# A nanobody against a DUF1330 domain-containing protein

The target is a DUF1330 domain-containing protein from leotiomyceta, possibly one domain of it.

Target sequence: MAKWKHLLDNIPSDFPEDKPVFMLNLLQFYDQAQYPTGSKHSPCSGKEAWVVRYVTEFRRLATEAGGFELAYLGLPASKIVGEDGEKWDAVVLVKYTNIETFRKTLGSDDYAVTAAEHRDAALKDWKLIASTQVIIPE

Starting nanobody: QWQLVESGGGLVQAGGSLRLSCTASGFTVSTNTMGWYRQTAGNEREWVAFINDFGMILYADSVKGRFTISRDNAKNTVYLQMNSLKPEDTAVYYCAAYPPGESDKGHWGQGTPVTVSS

Folding the sequences together gives this model.
């Protein structure tokens, strides 16, 4: 079962539907990936589980659902201001064609059985914030 | 069909450098996660470096600052530049590719042995 299985419920019903959506990801990796006992997946670090296993499945699924692009990647990352104990290893901004592309990607049965297990094994903590771009006049 | 051919291994003195190459055929390195692993006798393979199709690059702590992974898309080749080599870097080095749907199982080359003498 995915740790964040209800994440789609947090999308507001009035979120813009016809605009590109930017998903800001803050990621904290486990040192060793935390697969359930009895998992068929070989042991690996959290970073490997995310970079190799999750991203490979995610890219396939997001492309099939309507497309995405990497708008920003920051690694390493470090907390400058935040709560004690908070630690972020990477910052990723993913642009999806629209919010429906995001829903189709993360909400598919295929994602649940291929990608989500690797994500949950890789990430000790995760923040995900959706936004749409404000055009700044020149 | 997918093929990965490693080259560049050999015998080198501690403190020296080697550059490993991995040329791919049957797929494009720029659209796949590519990596280097190494294996010493009697041990499981350990990851060394990855580069994914987002351009994210990761290194094992034991090699960070000494090893550099890169790719040349025009030559369909991935490199591992190994500097400041230590005897504990002695291993067979494998290039790997990770296709969608098989992300926890890699396609591997035959390996190229590296020996670092003290």
């Amino acid at each position: 079962m995915a740790k964040w299985k209800h994440l789609l419920d947090n999308i507001p019903s009035d979120f813009p539907e016809d605009k590109p959506v930017f998903m800001l990801n803050l990621l904290q990796f486990y040192d060793q990936a935390q697969y359930p006992t009895g998992s068929k997946h070989s042991p690996c670090s959290g970073k490997e589980a995310w970079v190799v296993r999750y991203v490979t499945e995610f890219r396939r699924l997001a492309t099939e659902a309507g497309g995405f692009e990497l708008a920003y990647l920051g690694l390493p990352a470090s907390k400058i201001v935040g709560e004690d104990g908070e630690k972020w290893d990477a910052v990723v901004l993913v642009k999806y064609t629209n919010i429906e592309t995001f829903r189709k990607t993360l909400g598919s049965d295929d994602y649940a059985v291929t990608a989500a297990e690797h994500r949950d094994a890789a990430l000790k903590d995760w923040k995900l914030i959706a936004s749409t771009q404000v055009i700044i006049p020149e | 069909q997918w093929q990965l051919v490693e080259s560049g291994g050999g015998l080198v003195q501690a403190g020296g450098s080697l550059r490993l190459s991995c040329t791919a055929s049957g797929f494009t390195v720029s659209t796949n996660t590519m990596g280097w692993y190494r294996q010493t006798a009697g041990n499981e393979r350990e990851w060394v470096a990855f580069i994914n199709d987002f351009g994210m690059i990761l290194y094992a702590d034991s090699v960070k600052g000494r090893f550099t992974i890169s790719r040349d898309n025009a030559k369909n080749t991935v490199y591992l530049q190994m500097n400041s080599l230590k005897p504990e870097d002695t291993a067979v080095y494998y290039c790997a590719a990770y296709p969608p749907g098989e992300s926890d199982k890699g396609h591997w080359g035959q390996g190229t042995p590296v020996t670092v003498s003290s």

Residues are numbered sequentially along each chain, without an antibody numbering scheme. All structures and binding effects here are computed and would need testing by experiment.

The nanobody sits mainly on a helical stretch of the target. Its CDR2 supplies hydrophobic contacts: F54 lies against target V55, F58, F68 and L70, and M56 against target W50, V51 and L73. Beside them, binder D53 forms a salt bridge with target R59. CDR3 is more polar, with G101 and S103 hydrogen-bonding to target E57, and D104 to target H41. Each mutant is compared with the working design, the best so far.

## P99->F

P99->F, in CDR3, is predicted to strengthen binding greatly. Proline only grazes target T56, and phenylalanine only grazes T56 and E57, so direct contacts do not explain the gain. Replacing the rigid proline may let the loop settle differently. The mutation is carried forward.

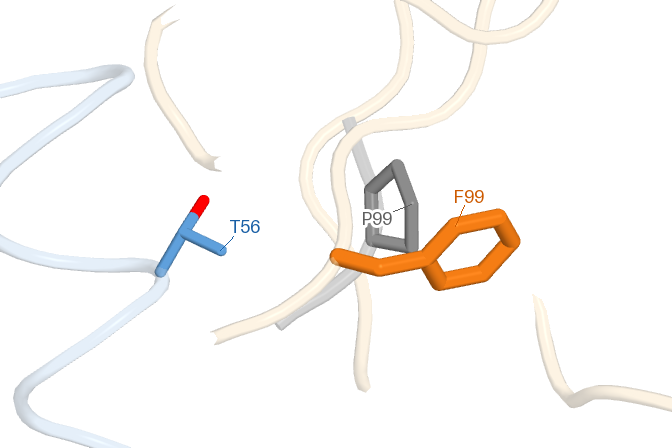
P99->F near target T56, with the old side chain gray, the new one orange and the target blue. Each close-up shows one of several predicted models, with close polar atoms joined by dashes; the text counts only contacts that most of the models share.

## M56->V and S103->Y

With M56->V in CDR2 and S103->Y in CDR3, the mutant ranks far worse. The shorter valine keeps target L73 but loses W50 and V51. Tyrosine rests on target H41 and H118, giving up serine's hydrogen bonds to R53, E57 and H118. Binder D104 gains polar contacts with target S42 and R53, apparently too little to compensate. Either mutation could be responsible, and neither is kept.

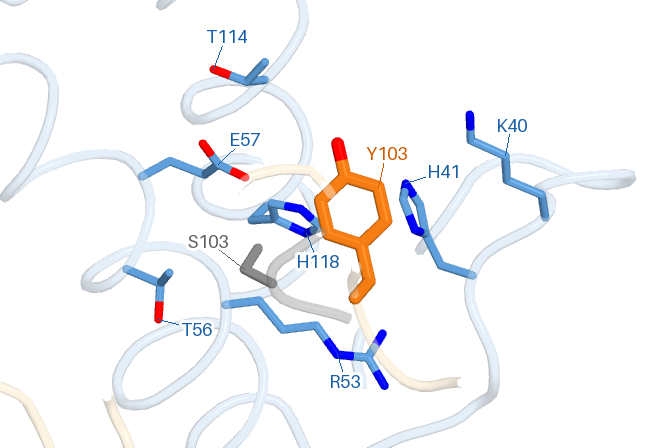
S103->Y among target H41, R53, E57 and H118.

## T33->W

The CDR1 mutant T33->W is predicted to bind much more weakly. Threonine touches target V52 and hydrogen-bonds to T56, whereas tryptophan trades both for V55. The site probably lacks room for so large a ring, and threonine stays.

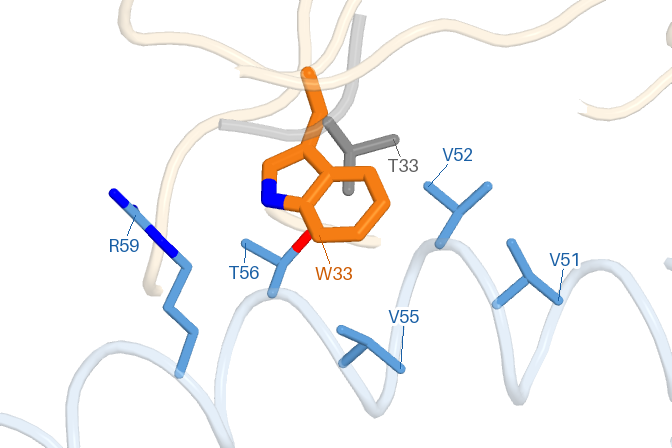
T33->W beside target V52, V55 and T56.

## F99->T and S103->E

Together, F99->T and S103->E make the nanobody far less likely to bind, by the model. Binder position 99 still hardly reaches the target. Glutamate loses serine's hydrogen bonds and makes one to target H41, while binder D104 loses its own bond to that histidine. The adjacent acids may compete, though removing F99 could also matter. The pair is discarded.

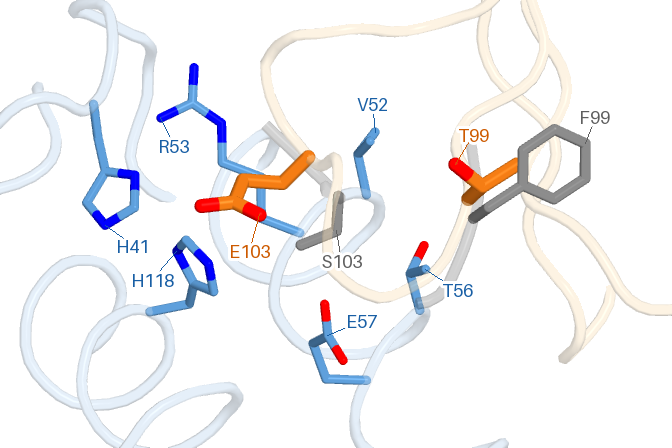
S103->E and F99->T near target H41, R53, T56 and E57.

## F54->L and S103->A

Combining F54->L in CDR2 with S103->A is predicted to weaken binding. Leucine retains target V55 and F68 but loses W50, F58, L70 and V92, so it seems to fill this hydrophobic patch less fully. Alanine preserves serine's packing without its hydrogen bonds. The working design stands.

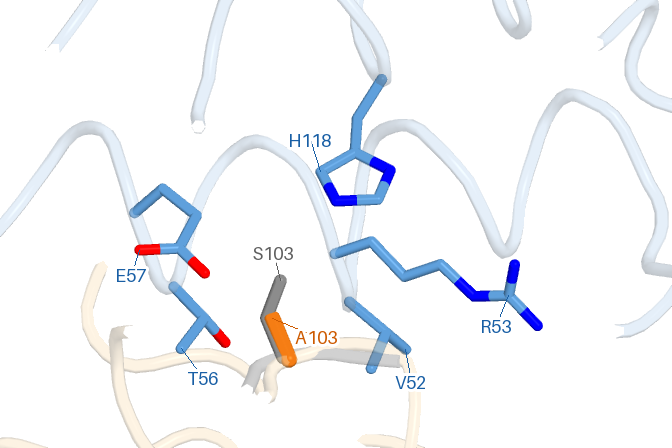
S103->A beside target R53, T56, E57 and H118.

## T33->A and G106->P

The mutant carrying T33->A and G106->P ranks better. Alanine still touches target V52, though the hydrogen bond to T56 is gone. Binder position 106, in CDR3, has no lasting target contact before or after. Contacts offer no clear explanation; proline might stiffen the loop, or alanine might fit more easily. Both join the working design.

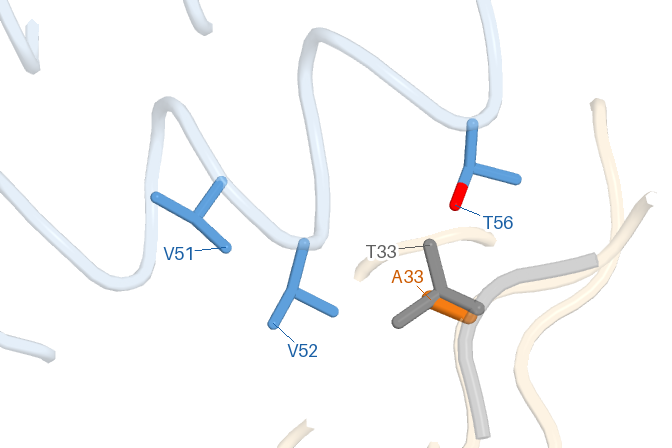
T33->A beside target V51, V52 and T56.

## F54->L and S103->G

Pairing F54->L with S103->G gives a mutant predicted to bind more weakly. Leucine picks up target R59 but again loses W50, F58 and L70. Glycine merely brushes target R53 and E57, without serine's hydrogen bonds, and binder T31 loses contact with target R59. Neither mutation is retained.

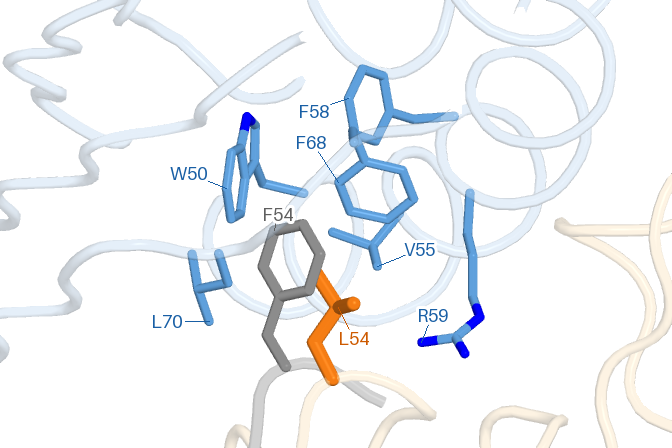
F54->L among target W50, V55, F58, R59, F68 and L70.

## M56->E and G101->N

By the model, M56->E with G101->N is less likely to bind. Glutamate keeps target V51 and L73 but loses W50, while asparagine in CDR3 preserves the backbone hydrogen bond to target E57. A charge on a hydrophobic surface is a plausible cost, although the effects are not separated. The pair is dropped.

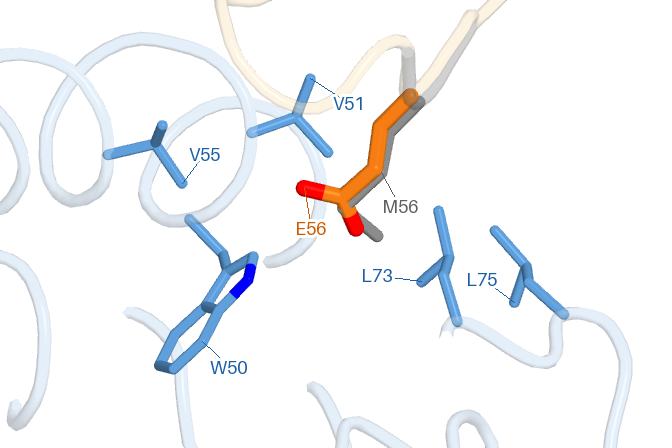
M56->E beside target W50, V51 and L73.

## T28->A

T28->A leaves predicted binding about the same. Neither side chain at this CDR1 position makes a persistent target contact, consistent with the neutral result. The working design keeps threonine.

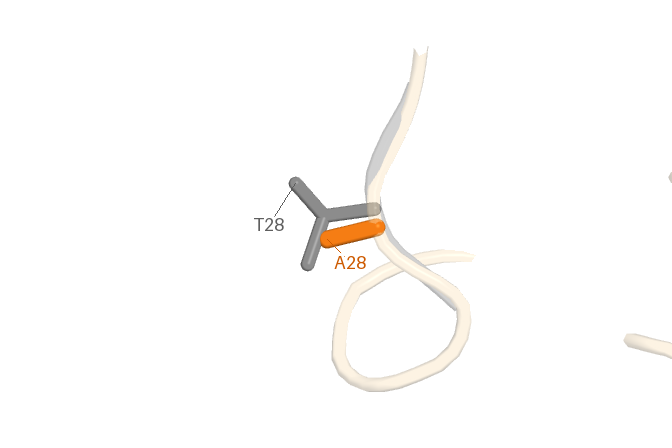
T28->A, with no target residue close enough to draw.

## T31->E and D104->L

A large weakening of binding is predicted for T31->E with D104->L. In CDR1, glutamate touches target R59 as threonine does. In CDR3, leucine lies against target R53, T56 and H118 but cannot make aspartate's hydrogen bond to H41. Binder S103 also loses its hold on target R53 and T56, suggesting a wider disturbance of the loop. Both mutations are set aside.

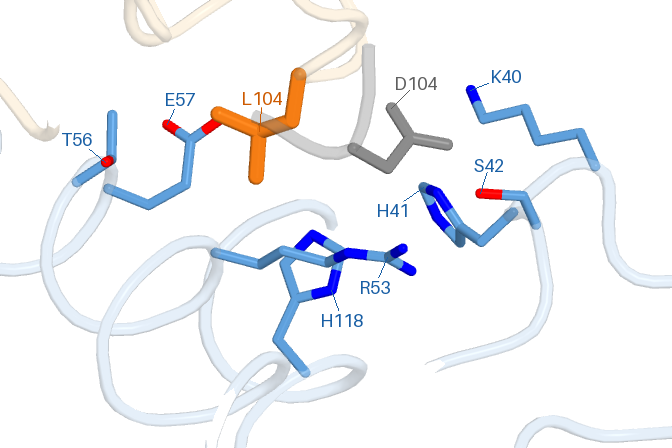
D104->L among target H41, R53, T56 and H118.

## P100->L

P100->L, in CDR3, ranks far worse. Both residues meet target T56 and R60, but elsewhere binder T31, N52 and F54 lose contact with target R59, V55 and F58, respectively, while framework Y37 gains a hydrogen bond to target E48. Proline may hold a shape that lets the other loops seat, and it stays.

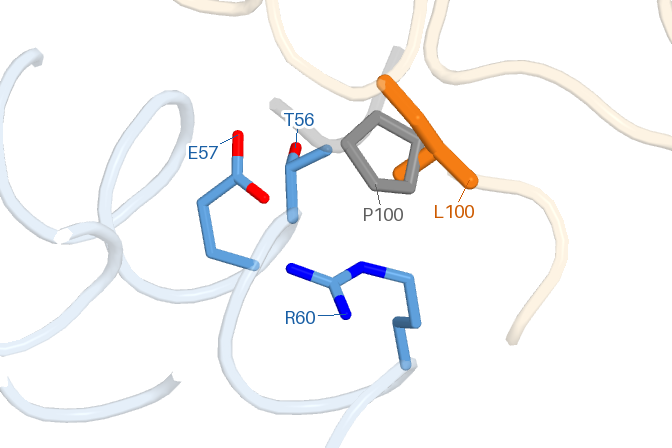
P100->L beside target T56, E57 and R60.

## Y98->S and S103->W

The CDR3 pair Y98->S and S103->W is predicted to weaken binding sharply. Serine gives up most of tyrosine's contact with target V52. Tryptophan spreads across target H41, V52, R53, T56 and H118, but the nanobody shifts, separating binder A33 from target V52 and breaking binder N52's hydrogen bond to target V51. The new contacts may come at the expense of the overall fit. Neither mutation is adopted.

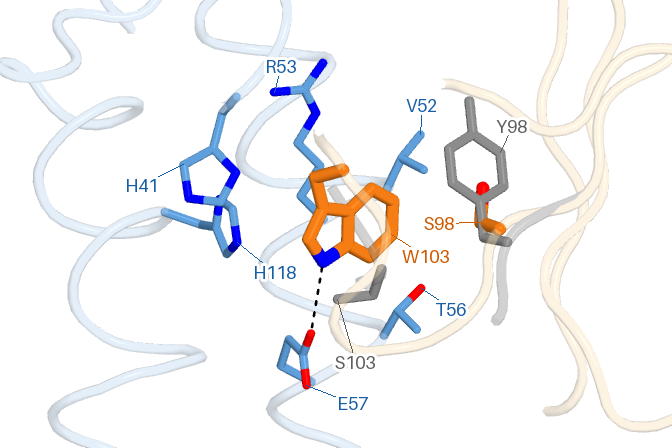
S103->W and Y98->S near target H41, V52, R53 and H118, with the old binder laid onto the new pose.

## N52->M and P100->Y

With N52->M in CDR2 and P100->Y, the nanobody is predicted to bind far more weakly. Methionine keeps target V55 but loses the hydrogen bond to the V51 backbone. Tyrosine keeps proline's partners and adds a hydrogen bond to target R59. Yet binder T31 and F54 lose the same contacts as with P100->L, again suggesting a structural role for proline. The working design is unchanged.

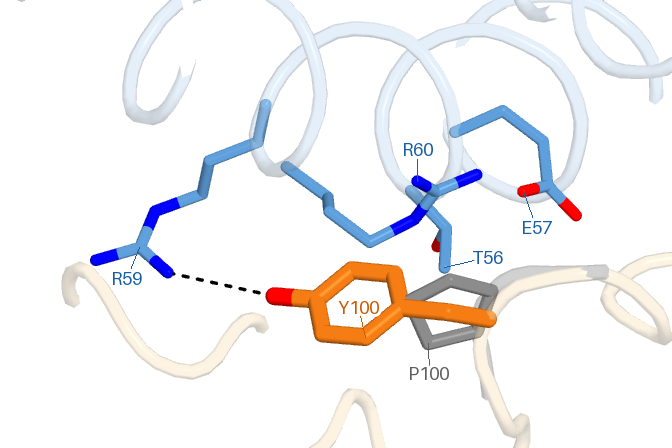
P100->Y beside target T56, R59 and R60.

## E102->D

E102->D, in CDR3, ranks about level with the working design. Both acids only skim target E57, so shortening the side chain changes little. Glutamate remains.

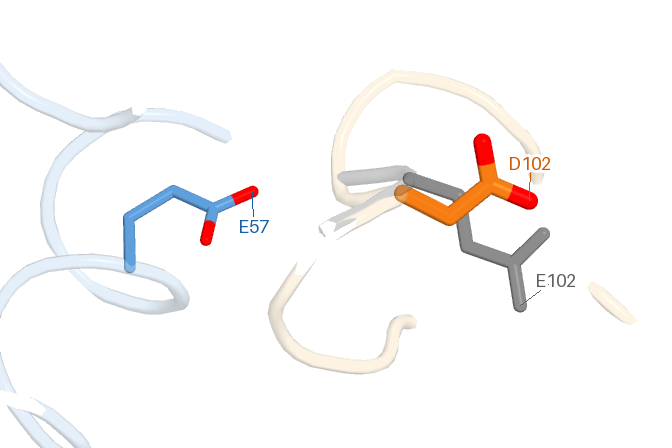
E102->D near target E57.

## D53->S and S103->G

The mutant with D53->S in CDR2 and S103->G is predicted to bind more tightly. Serine still touches target R59, without the salt bridge. Glycine sheds the old side chain's contacts but keeps a backbone hydrogen bond to target E57, and binder E102 gains one too. A more flexible loop may present its backbone better, but neither mutation can be credited alone. Since S103->G ranks worse when paired with F54->L, leucine looks the likelier liability in that earlier mutant. D53->S and S103->G are both kept.

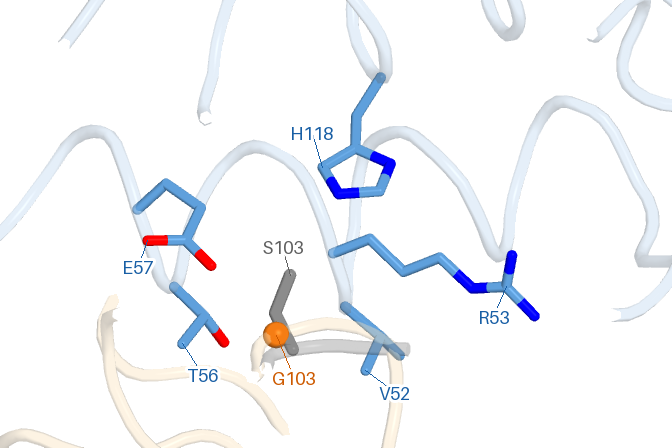
S103->G beside target R53, T56, E57 and H118.

## The final design and what the target wants

The best design overall carries T33->A, D53->S, P99->F, S103->G and G106->P. It ranks far better than the start, and its interface is predicted with confidence.

Final nanobody: QWQLVESGGGLVQAGGSLRLSCTASGFTVSTNAMGWYRQTAGNEREWVAFINSFGMILYADSVKGRFTISRDNAKNTVYLQMNSLKPEDTAVYYCAAYFPGEGDKPHWGQGTPVTVSS

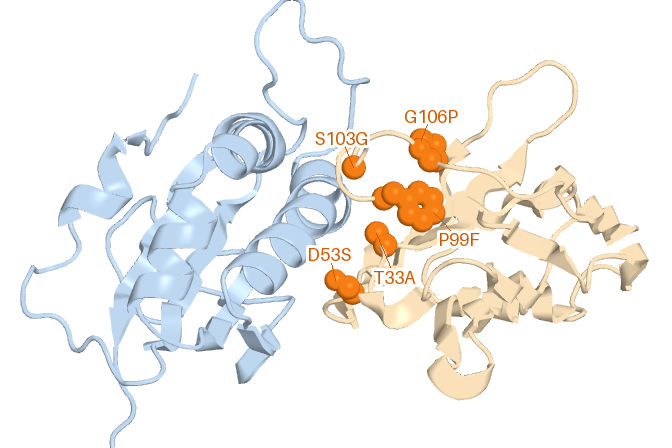
The final complex, with the target pale blue, the binder pale orange and the changed side chains as orange spheres.

The predictions favor substantial hydrophobic side chains in CDR2: an aromatic F54 against target V55, F58, F68 and L70, and a long, uncharged M56 against target W50, V51 and L73. Binder N52 adds a hydrogen bond to the target's V51 backbone, while binder F50, Y98 and a small residue at 33 surround target V52.

In CDR3, they favor F99 despite its scant contact, proline at 100, backbone hydrogen bonds from 101–103 to target E57, and D104 bonded to target H41. The salt bridge to target R59 appears dispensable, at least alongside binder G103. The clearest things to avoid in the binder are tryptophan at 33 and replacing P100. Large side chains at 103 and the substitutions tried at 52, 54, 56, 98 and 104 also look unfavorable, though that evidence comes only from paired mutations.